# Editing an antibody Fv against a Xenorhabdus DUF551 protein

The target is a DUF551 domain-containing protein from Xenorhabdus.

Target sequence: MDWIKCSDRLPDLETPVFGGWFYEGHFFWDCYIWVYDDDAEGLVWARVTYIGSDEWLFDNDYQITHWMELPKPPTGE

Starting Fv, numbered sequentially along each chain: VH: QVQLVQSGAEVKKPGASVKVSCKAFGYTFTKYYIHWVRQAPGQGLEWVGWIDPYDGDTNYAQKFQGRVTMTRDTSISTAYMELSRLRSDDTAVYYCARDKDINTALLIWGQGTMVTVSS VL: DIQMTQSPSSVSASVGDRVTIACRASESISKYLNWYQQRPGKAPQLLIYAASYLQSGVPSRFSGSGSGTDFTLTINSLQPEDFATYYCQQSYTGRLTFGGGTKLEIK

Predicted complex (target, then binder):
């Protein structure tokens, strides 16, 4: 699995992915969704933080340049 | 307030080159991509390519590879598209457009620049 | 590159009619399909992005739907200013492509 440049292809909307960026020559990443935000009147990257189902922590501190699909969940749930 | 203003109409002979400018107003020029889209008379829209004004990175449609060069001058918030080895079927209106967000939609359009290629 | 096919190429309709325009992608583009309106002699204007979101200032009589390869633009209760040409465009990849356009003419 390789990182995908956002300028090459975008992930599905509302699907959690790894979103990554460079800062001072180092690559960082966290879990994000690409989603519509009423306040921005457009699509934004929202940081996915476990605080409860259906809640997203909007955190726009970094410009996401790369993304990657999350691993499939375990099948014996 | 946000707008793109393009250079004036051009008439060229086959084999020549043309350079169209697109000056940005009312926003941070380096924050959004500039796309170029052309439209031949009576025809549909055709994407030519984009430039990232931040670092000058470009992506061109295959049809234009080797004939198109997109550049920018961040000191005057201006993008350029140069098309070389012109032929009659390059006659079109050339639009610049700013995206809404990277690779989502073309929100702000320039007024268009008519380029006519004739003998 | 991804080919976009629009149908019909033209449609004749009256004020007050409902019109539906189709757009098909040669491969899945998820929901990354935009719609533009172009009036004669003018630059295109964005109507809908990401298949179904209305751009700010666009009247609610415009709606979009679809996912994957098949998309539609619907205009409810046509107004005189809606007679224009409509284009779909995929933005799933960084190499944008447009549909051939649909000219909406007054009957």
């Amino acid at each position: 699995m390789d990182w995908i440049k956002c300028s090459d292809r975008l992930p599905d909307l509302e699907t959690p992915v790894f979103g990554g960026w460079f800062y001072e020559g180092h690559f960082f990443w966290d879990c994000y969704i690409w989603v519509y935000d009423d306040d921005a009147e457009g699509l934004v990257w929202a940081r996915v933080t476990y605080i409860g189902s259906d809640e997203w922590l909007f955190d726009n501190d970094y410009q996401i340049t790369h993304w990657m699909e999350l691993p499939k969940p375990p099948t014996g749930e | 307030q946000v707008q793109l203003v393009q250079s004036g109409a051009e008439v060229k002979k086959p084999g020549a080159s043309v350079k169209v400018s697109c000056k940005a107003f009312g926003y941070t020029f380096t924050k959004y991509y500039i796309h170029w889209v052309r439209q031949a008379p009576g025809q549909g829209l055709e994407w030519v390519g984009w430039i990232d004004p931040y670092d000058g990175d470009t992506n061109y449609a295959q049809k234009f590879q080797g004939r198109v060069t997109m550049t920018r001058d961040t000191s005057i918030s201006t993008a350029y598209m140069e098309l070389s080895r012109l032929r009659s079927d390059d006659t079109a209106v050339y639009y610049c457009a700013r995206d809404k967000d990277i690779n989502t939609a073309l929100l702000i359009w320039g007024q268009g620049t008519m380029v006519t290629v004739s003998s | 590159d991804i080919q976009m096919t629009q149908s019909p190429s033209s449609v004749s309709a009256s004020v007050g009619d409902r019109v539906t325009i189709a757009c098909r992608a040669s491969e899945s583009i998820s929901k990354y399909l935009n719609w533009y309106q172009q009036r004669p002699g003018k630059a295109p204007q964005l109507l809908i992005y990401a298949a179904s979101y209305l751009q700010s200032g666009v009247p609610s009589r415009f709606s979009g739907s679809g996912s994957g390869t098949d998309f539609t633009l619907t205009i409810n209760s046509l107004q005189p200013e809606d007679f224009a040409t409509y284009y779909c465009q995929q933005s799933y990849t960084g190499r944008l492509t447009f549909g051939g356009g649909t000219k909406l003419e007054i009957k």

All structures and binding outcomes here are predictions, with no measured affinities behind them.

## Round 1: light-chain p.Tyr32Phe/p.Tyr53Asn/p.Tyr92Phe

Computed binding falls sharply, and the starting design remains the running best. In that design, light-chain Tyr32 hydrogen-bonds to the target's Pro11 backbone, Tyr92 bonds to target Arg9, and Tyr53 rests on target Tyr36. Removing two hydroxyls and an aromatic ring could undo these contacts, but the variant cannot be placed reliably enough to tell.

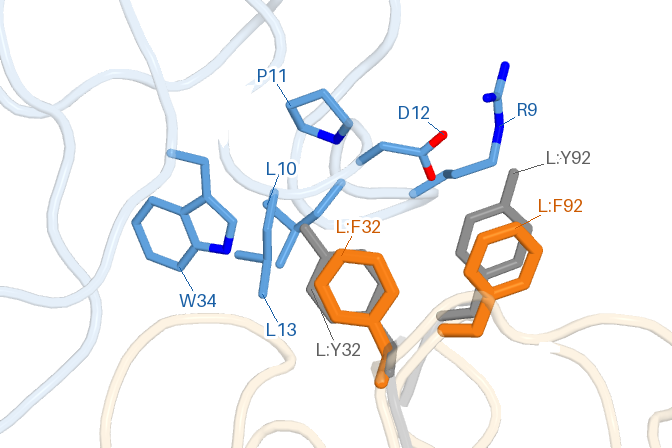
Light-chain p.Tyr32Phe/p.Tyr92Phe is shown near target Arg9, Pro11 and Trp34, with old side chains gray, new ones orange and target residues blue. Here and below, any dashes link polar atoms that lie close in one sampled model; the text counts only contacts that most of the models share.

## Round 2: heavy-chain p.Ile102Leu, light-chain p.Tyr49Phe/p.Tyr92Arg

This variant scores above the start and becomes the running best. Light-chain Arg92 keeps the backbone pairing with target Leu10 and adds a salt bridge to target Asp12, which may offset repulsion from target Arg9. Heavy-chain Leu102 packs against target Trp34, whereas isoleucine only grazed the surface. Light-chain Phe49 still covers target Tyr36 and Gly42 without a hydroxyl. No single edit can take the credit.

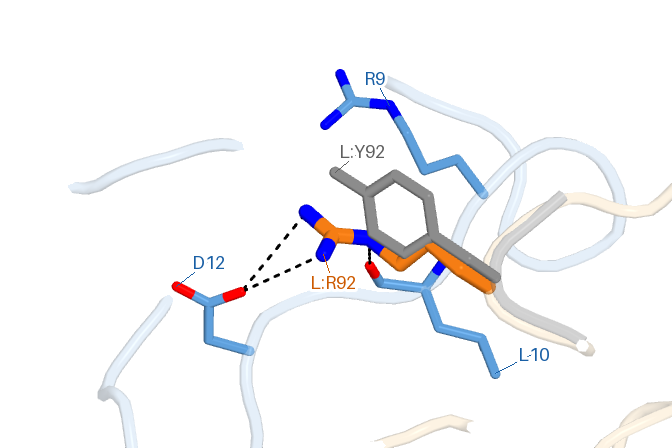
Light-chain p.Tyr92Arg is shown with target Arg9, Leu10 and Asp12.

## Round 3: heavy-chain p.Leu102Ser/p.Asn103Phe, light-chain p.Thr93Val

Computed binding stays about level, and the edits are not kept. Heavy-chain Ser102 still touches target Trp34, and Phe103 meets target Cys6 and Ser7. Light-chain Val93 reaches target Arg9. Heavy-chain Thr104, however, leaves target Trp34, so gains and losses may cancel.

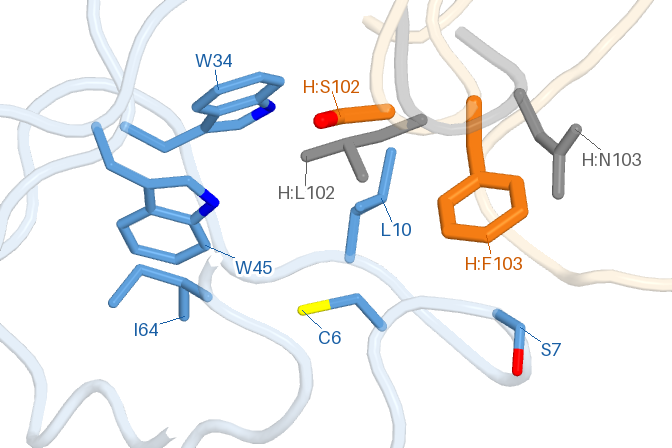
Heavy-chain p.Leu102Ser/p.Asn103Phe appears with target Cys6, Ser7 and Trp34.

## Round 4: heavy-chain p.Asn103Ser, light-chain p.Tyr32Met/p.Thr93Tyr

The design scores about the same as the running best, which stands. Light-chain Tyr32 spans target Leu10, Pro11, Leu13 and Trp34; methionine retains only Leu13 and loses the hydrogen bond. New packing may compensate, with heavy-chain Ser103 against target Leu43 and light-chain Tyr93 against target Arg9.

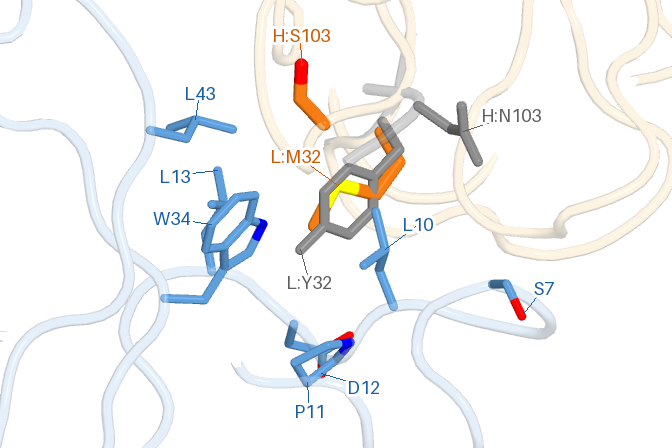
Light-chain p.Tyr32Met and heavy-chain p.Asn103Ser appear with target Pro11, Leu13 and Leu43.

## Round 5: light-chain p.Ser30Tyr/p.Ser91Met/p.Gly94Lys

These edits are expected to hurt badly and are dropped. Light-chain Ser30 and Ser91 only brush the target, while Gly94 pairs its backbone with that of target Asp8. Every replacement is larger, so crowding is plausible, though there is no dependable model of the complex to confirm it.

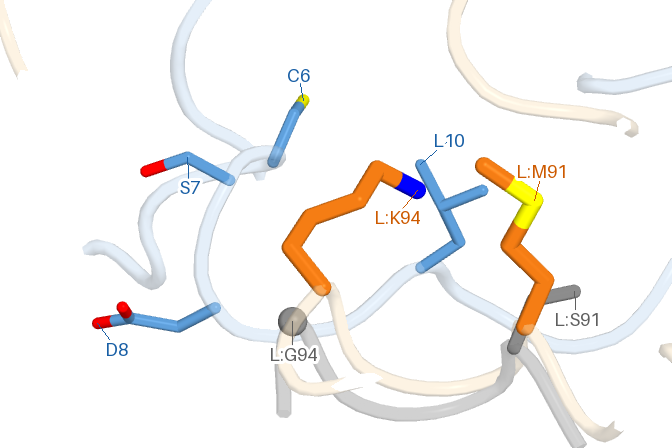
Light-chain p.Gly94Lys/p.Ser91Met is drawn with target Asp8 and Leu10.

## Round 6: light-chain p.Tyr32Ile/p.Ala50Gly/p.Arg92Asn

The variant scores far below the running best, and its placement is uncertain. Light-chain Ile32 lacks the ring and hydroxyl that engage the target around Pro11, and neutral Asn92 cannot form a salt bridge with target Asp12. Either loss could matter, as could added flexibility from light-chain Gly50.

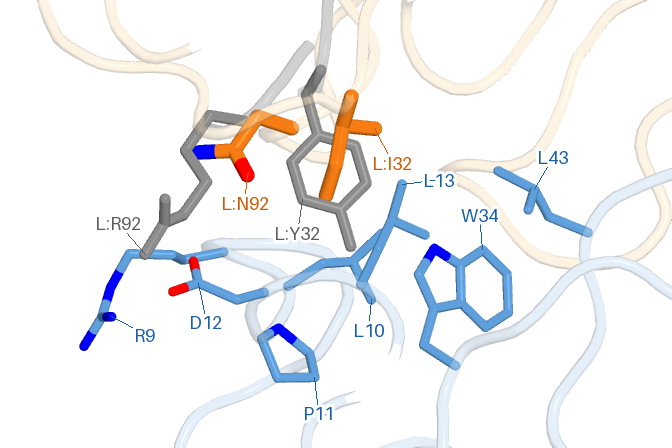
Light-chain p.Tyr32Ile/p.Arg92Asn is shown with target Arg9, Pro11, Asp12 and Trp34.

## Round 7: heavy-chain p.Lys100Arg, light-chain p.Ser56Phe/p.Ser91Asp

Computed binding goes down, so nothing is kept. Heavy-chain Arg100 preserves the hydrogen bond to the target's Glu41 backbone, and both light-chain positions remain marginal contacts. Heavy-chain Asp101 gains a bond to target Leu43, while light-chain Phe49 loses target Gly42. These shifts do not clearly explain the decline.

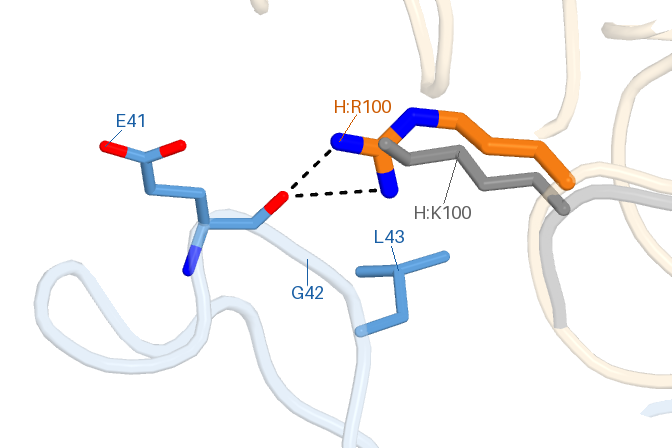
Heavy-chain p.Lys100Arg appears with target Glu41, Gly42 and Leu43.

## Round 8: light-chain p.Ser30Trp/p.Tyr53Trp/p.Ser91Pro

A large drop in computed binding rules this set out, and no convincing bound arrangement emerges. Tryptophan may be too bulky where light-chain Ser30 skirts target Asp12 and Leu13, or where Tyr53 meets target Tyr36. Proline could also distort CDR-L3 by restricting its backbone.

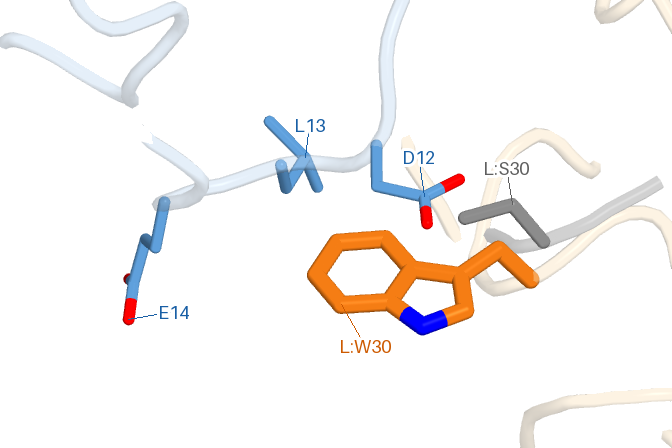
Light-chain p.Ser30Trp is drawn with target Asp12, Leu13 and Glu14.

## Round 9: light-chain p.Tyr32Arg/p.Ala50Phe/p.Ser91Phe

This combination scores far below the running best, with no trustworthy bound structure. Light-chain Arg32 brings charge to a position facing nonpolar target residues. The phenylalanines replace small side chains near target Leu10, Leu13 and Leu43, and may overfill that space.

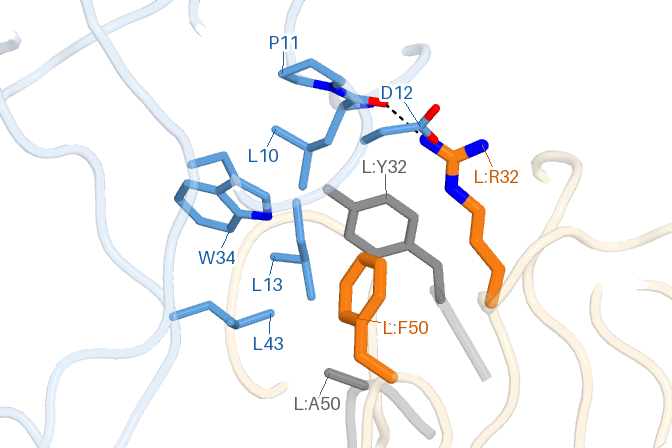
Light-chain p.Tyr32Arg/p.Ala50Phe appears with target Leu10, Leu13, Trp34 and Leu43.

## Round 10: heavy-chain p.Asp52Asn, light-chain p.Ser30Asp/p.Tyr53Ile

Computed binding goes up, and all three edits join the running best. Unlike the serine it replaces, light-chain Asp30 packs against target Asp12 and hydrogen-bonds to the target's Leu13 backbone, perhaps outweighing repulsion between the aspartates. Light-chain Ile53 maintains contact with target Tyr36 without a ring. Heavy-chain Leu102 now reaches target Trp45 too. Heavy-chain position 52 has no persistent contact before or after, so any contribution is probably indirect.

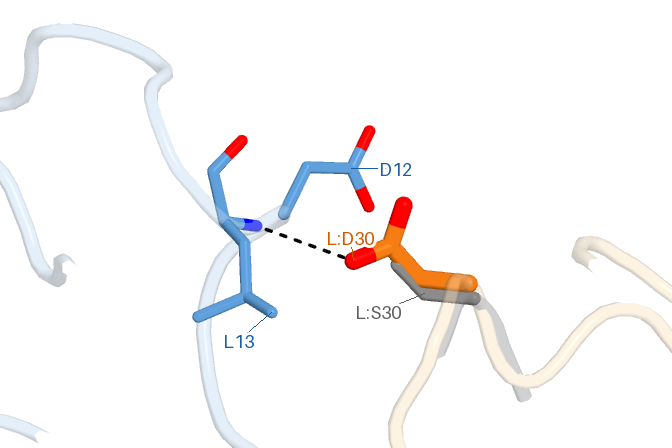
Light-chain p.Ser30Asp is shown with target Asp12 and Leu13.

## Round 11: heavy-chain p.Asp101Asn, light-chain p.Asp30Ser/p.Thr93Ile

The result scores far below the new running best. Heavy-chain Asn101 keeps the bond to the target's Leu43 backbone but leaves target Trp34. Light-chain Ser30 bonds to target Asp12 instead of Leu13, and heavy-chain Leu102 loses target Leu10 and Trp45. Light-chain Ile93 adds packing against target Arg9, apparently too little to compensate.

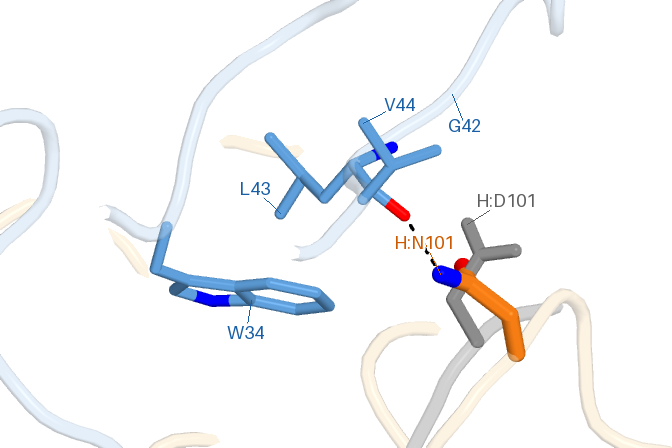
Heavy-chain p.Asp101Asn is drawn with target Trp34 and Leu43.

## Round 12: heavy-chain p.Asp101His/p.Leu102Tyr, light-chain p.Tyr32Ile

Together these edits are expected to hurt, and they are discarded. Heavy-chain His101 trades packing against target Trp34 for Gly42 and Leu43. Heavy-chain Tyr102 retains target Trp34 and Trp45 but loses Cys6 and Leu10, while light-chain Ile32 touches only target Leu10. Thinner coverage of this hydrophobic patch is a likely cost.

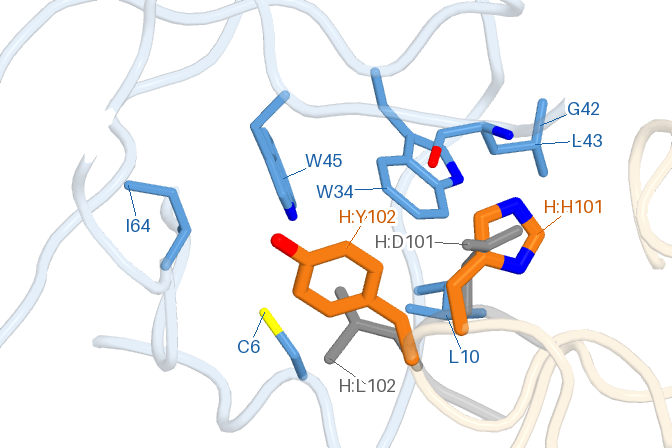
Heavy-chain p.Leu102Tyr/p.Asp101His appears with target Leu10, Trp34, Leu43 and Trp45.

## Round 13: heavy-chain p.Lys100Tyr, light-chain p.Asp30Ser/p.Thr93Ile

Computed binding drops steeply, leaving the running best unchanged. Heavy-chain Tyr100 still bonds to the target's Glu41 backbone. Light-chain Ser30 again gives up target Leu13, and heavy-chain Leu102 loses target Cys6, Leu10 and Trp45. Round 11 shares both light-chain edits, which casts suspicion on the pair without separating them.

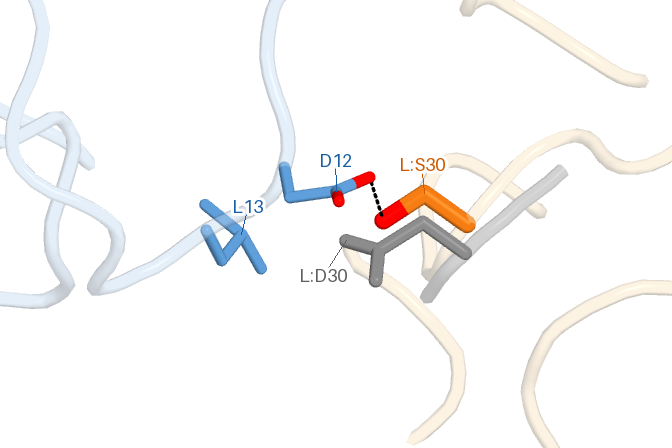
Light-chain p.Asp30Ser is shown with target Asp12 and Leu13.

## Round 14: heavy-chain p.Thr104Ile, light-chain p.Tyr32Met/p.Gly94Thr

This design scores far below the running best. Heavy-chain Ile104 adds target Leu10, and light-chain Thr94 adds contacts with target Ser7 and Asp8. Yet light-chain Met32 holds only target Leu13, and heavy-chain Leu102 loses target Cys6, Leu10 and Trp45. The new contacts seem a poor exchange for the established packing.

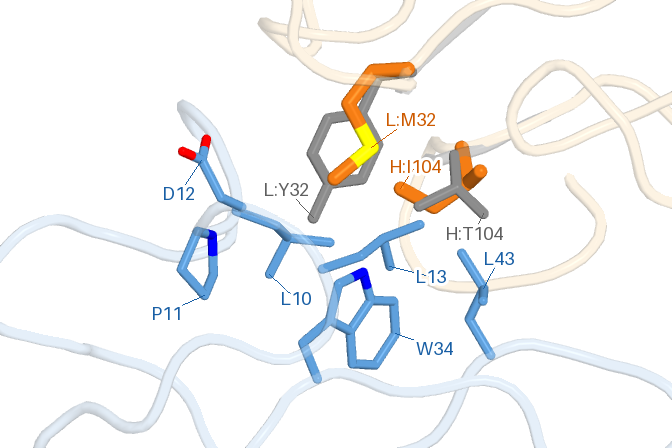
Light-chain p.Tyr32Met and heavy-chain p.Thr104Ile appear with target Leu10, Leu13, Trp34 and Leu43.

## Round 15: heavy-chain p.Asp101Arg, light-chain p.Asp30Arg/p.Thr93Gln

The edits are expected to hurt severely and are not retained. Heavy-chain Asp101 and light-chain Asp30 bond to the target backbone at Leu43 and Leu13, respectively. Arginine is longer and donates hydrogen bonds where aspartate accepts them, so both links may fail, although the complex is too uncertain to show this.

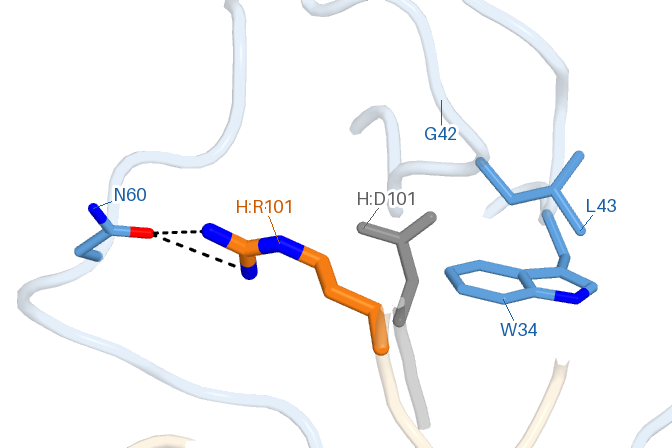
Heavy-chain p.Asp101Arg is drawn with target Trp34, Gly42 and Leu43.

## Round 16: heavy-chain p.Trp50Ser, light-chain p.Ile53Val/p.Thr93His

Computed binding goes down, and the running best stands. Heavy-chain Ser50 no longer reaches target Ser7. Light-chain Val53 keeps target Tyr36, while light-chain His93 gains packing against target Arg9 as light-chain Arg92 loses it. A new salt bridge from heavy-chain Asp57 to target Lys5 apparently cannot offset the losses.

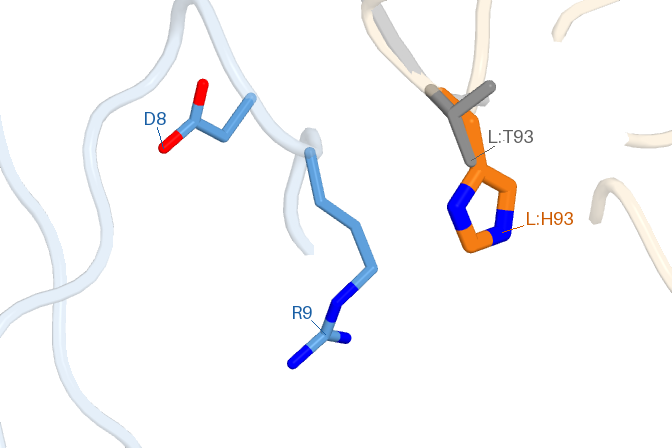
Light-chain p.Thr93His appears with target Asp8 and Arg9.

## Round 17: heavy-chain p.Tyr33Leu/p.Leu102Glu, light-chain p.Ile53Val

The variant scores below the running best. Heavy-chain Leu33 loses the tyrosine's contact with target Ser7. Heavy-chain Glu102 hydrogen-bonds to target Trp45 but packs only against Trp34, and placing charge in this nonpolar patch is probably costly. Light-chain Val53 again retains target Tyr36.

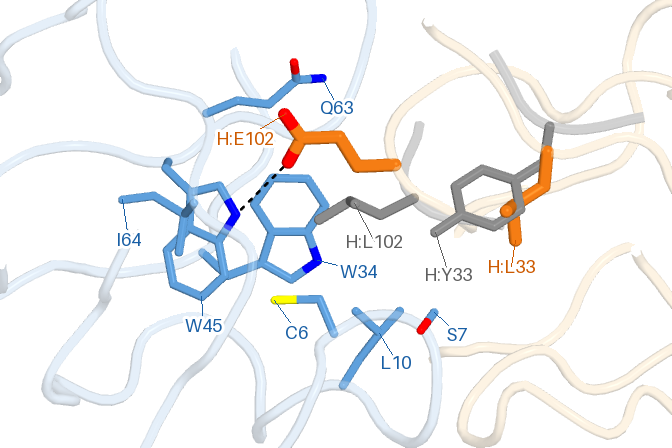
Heavy-chain p.Leu102Glu/p.Tyr33Leu is shown with target Ser7, Trp34 and Trp45.

## Round 18: heavy-chain p.Thr104Ile, light-chain p.Asp30Thr/p.Arg92Tyr

Computed binding falls a long way, and the edits are dropped. Light-chain Thr30 loses the bond to target Leu13, and Tyr92 keeps its backbone pairing but forfeits the salt bridge to target Asp12. Heavy-chain Ile104 touches the same residues as threonine, so a looser hold on this target loop seems the likelier cause.

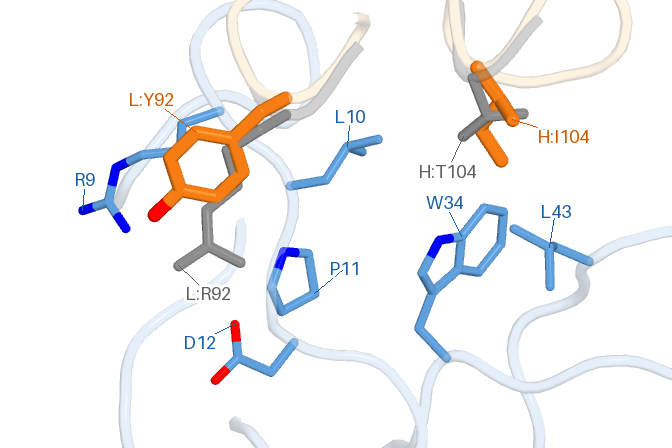
Light-chain p.Arg92Tyr and heavy-chain p.Thr104Ile appear with target Arg9, Asp12, Trp34 and Leu43.

## The final design

The best design comes from round 10, combining heavy-chain p.Asp52Asn/p.Ile102Leu with light-chain p.Ser30Asp/p.Tyr49Phe/p.Tyr53Ile/p.Tyr92Arg. It scores far above the start, and its interface is predicted with moderate confidence.

Final sequence: VH: QVQLVQSGAEVKKPGASVKVSCKAFGYTFTKYYIHWVRQAPGQGLEWVGWINPYDGDTNYAQKFQGRVTMTRDTSISTAYMELSRLRSDDTAVYYCARDKDLNTALLIWGQGTMVTVSS VL: DIQMTQSPSSVSASVGDRVTIACRASESIDKYLNWYQQRPGKAPQLLIFAASILQSGVPSRFSGSGSGTDFTLTINSLQPEDFATYYCQQSRTGRLTFGGGTKLEIK

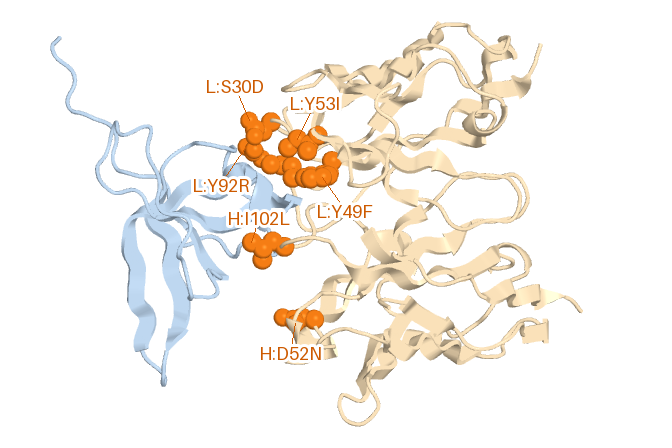
The final complex shows the target in pale blue, the binder in pale orange and side chains changed from the start as orange spheres.

## What this target wants

Along the target's Asp8 to Leu13 loop, the predictions favor light-chain Asp30 for a hydrogen bond to the backbone, Arg92 for a salt bridge, and Gly94 for backbone pairing. Light-chain Tyr32 supplies both broad packing and a hydrogen bond, although methionine is tolerated in one combination.

Around target Trp34, Leu43 and Trp45, they favor a nonpolar heavy-chain Leu102 flanked by the short side chains of Asp101 and Thr104. Hydrophobic light-chain Phe49 and Ile53 cover target Tyr36, aromatic heavy-chain Tyr33 and Trp50 meet target Ser7, and heavy-chain Lys100 bonds to the target's Glu41 backbone.

The predictions disfavor combinations that replace light-chain Asp30 or heavy-chain Asp101, or that alter the small light-chain residues Ala50, Ser91 and Gly94. Extra packing from light-chain position 93 never accompanies a gain. Because the edits always come in groups, each single-position preference remains an inference.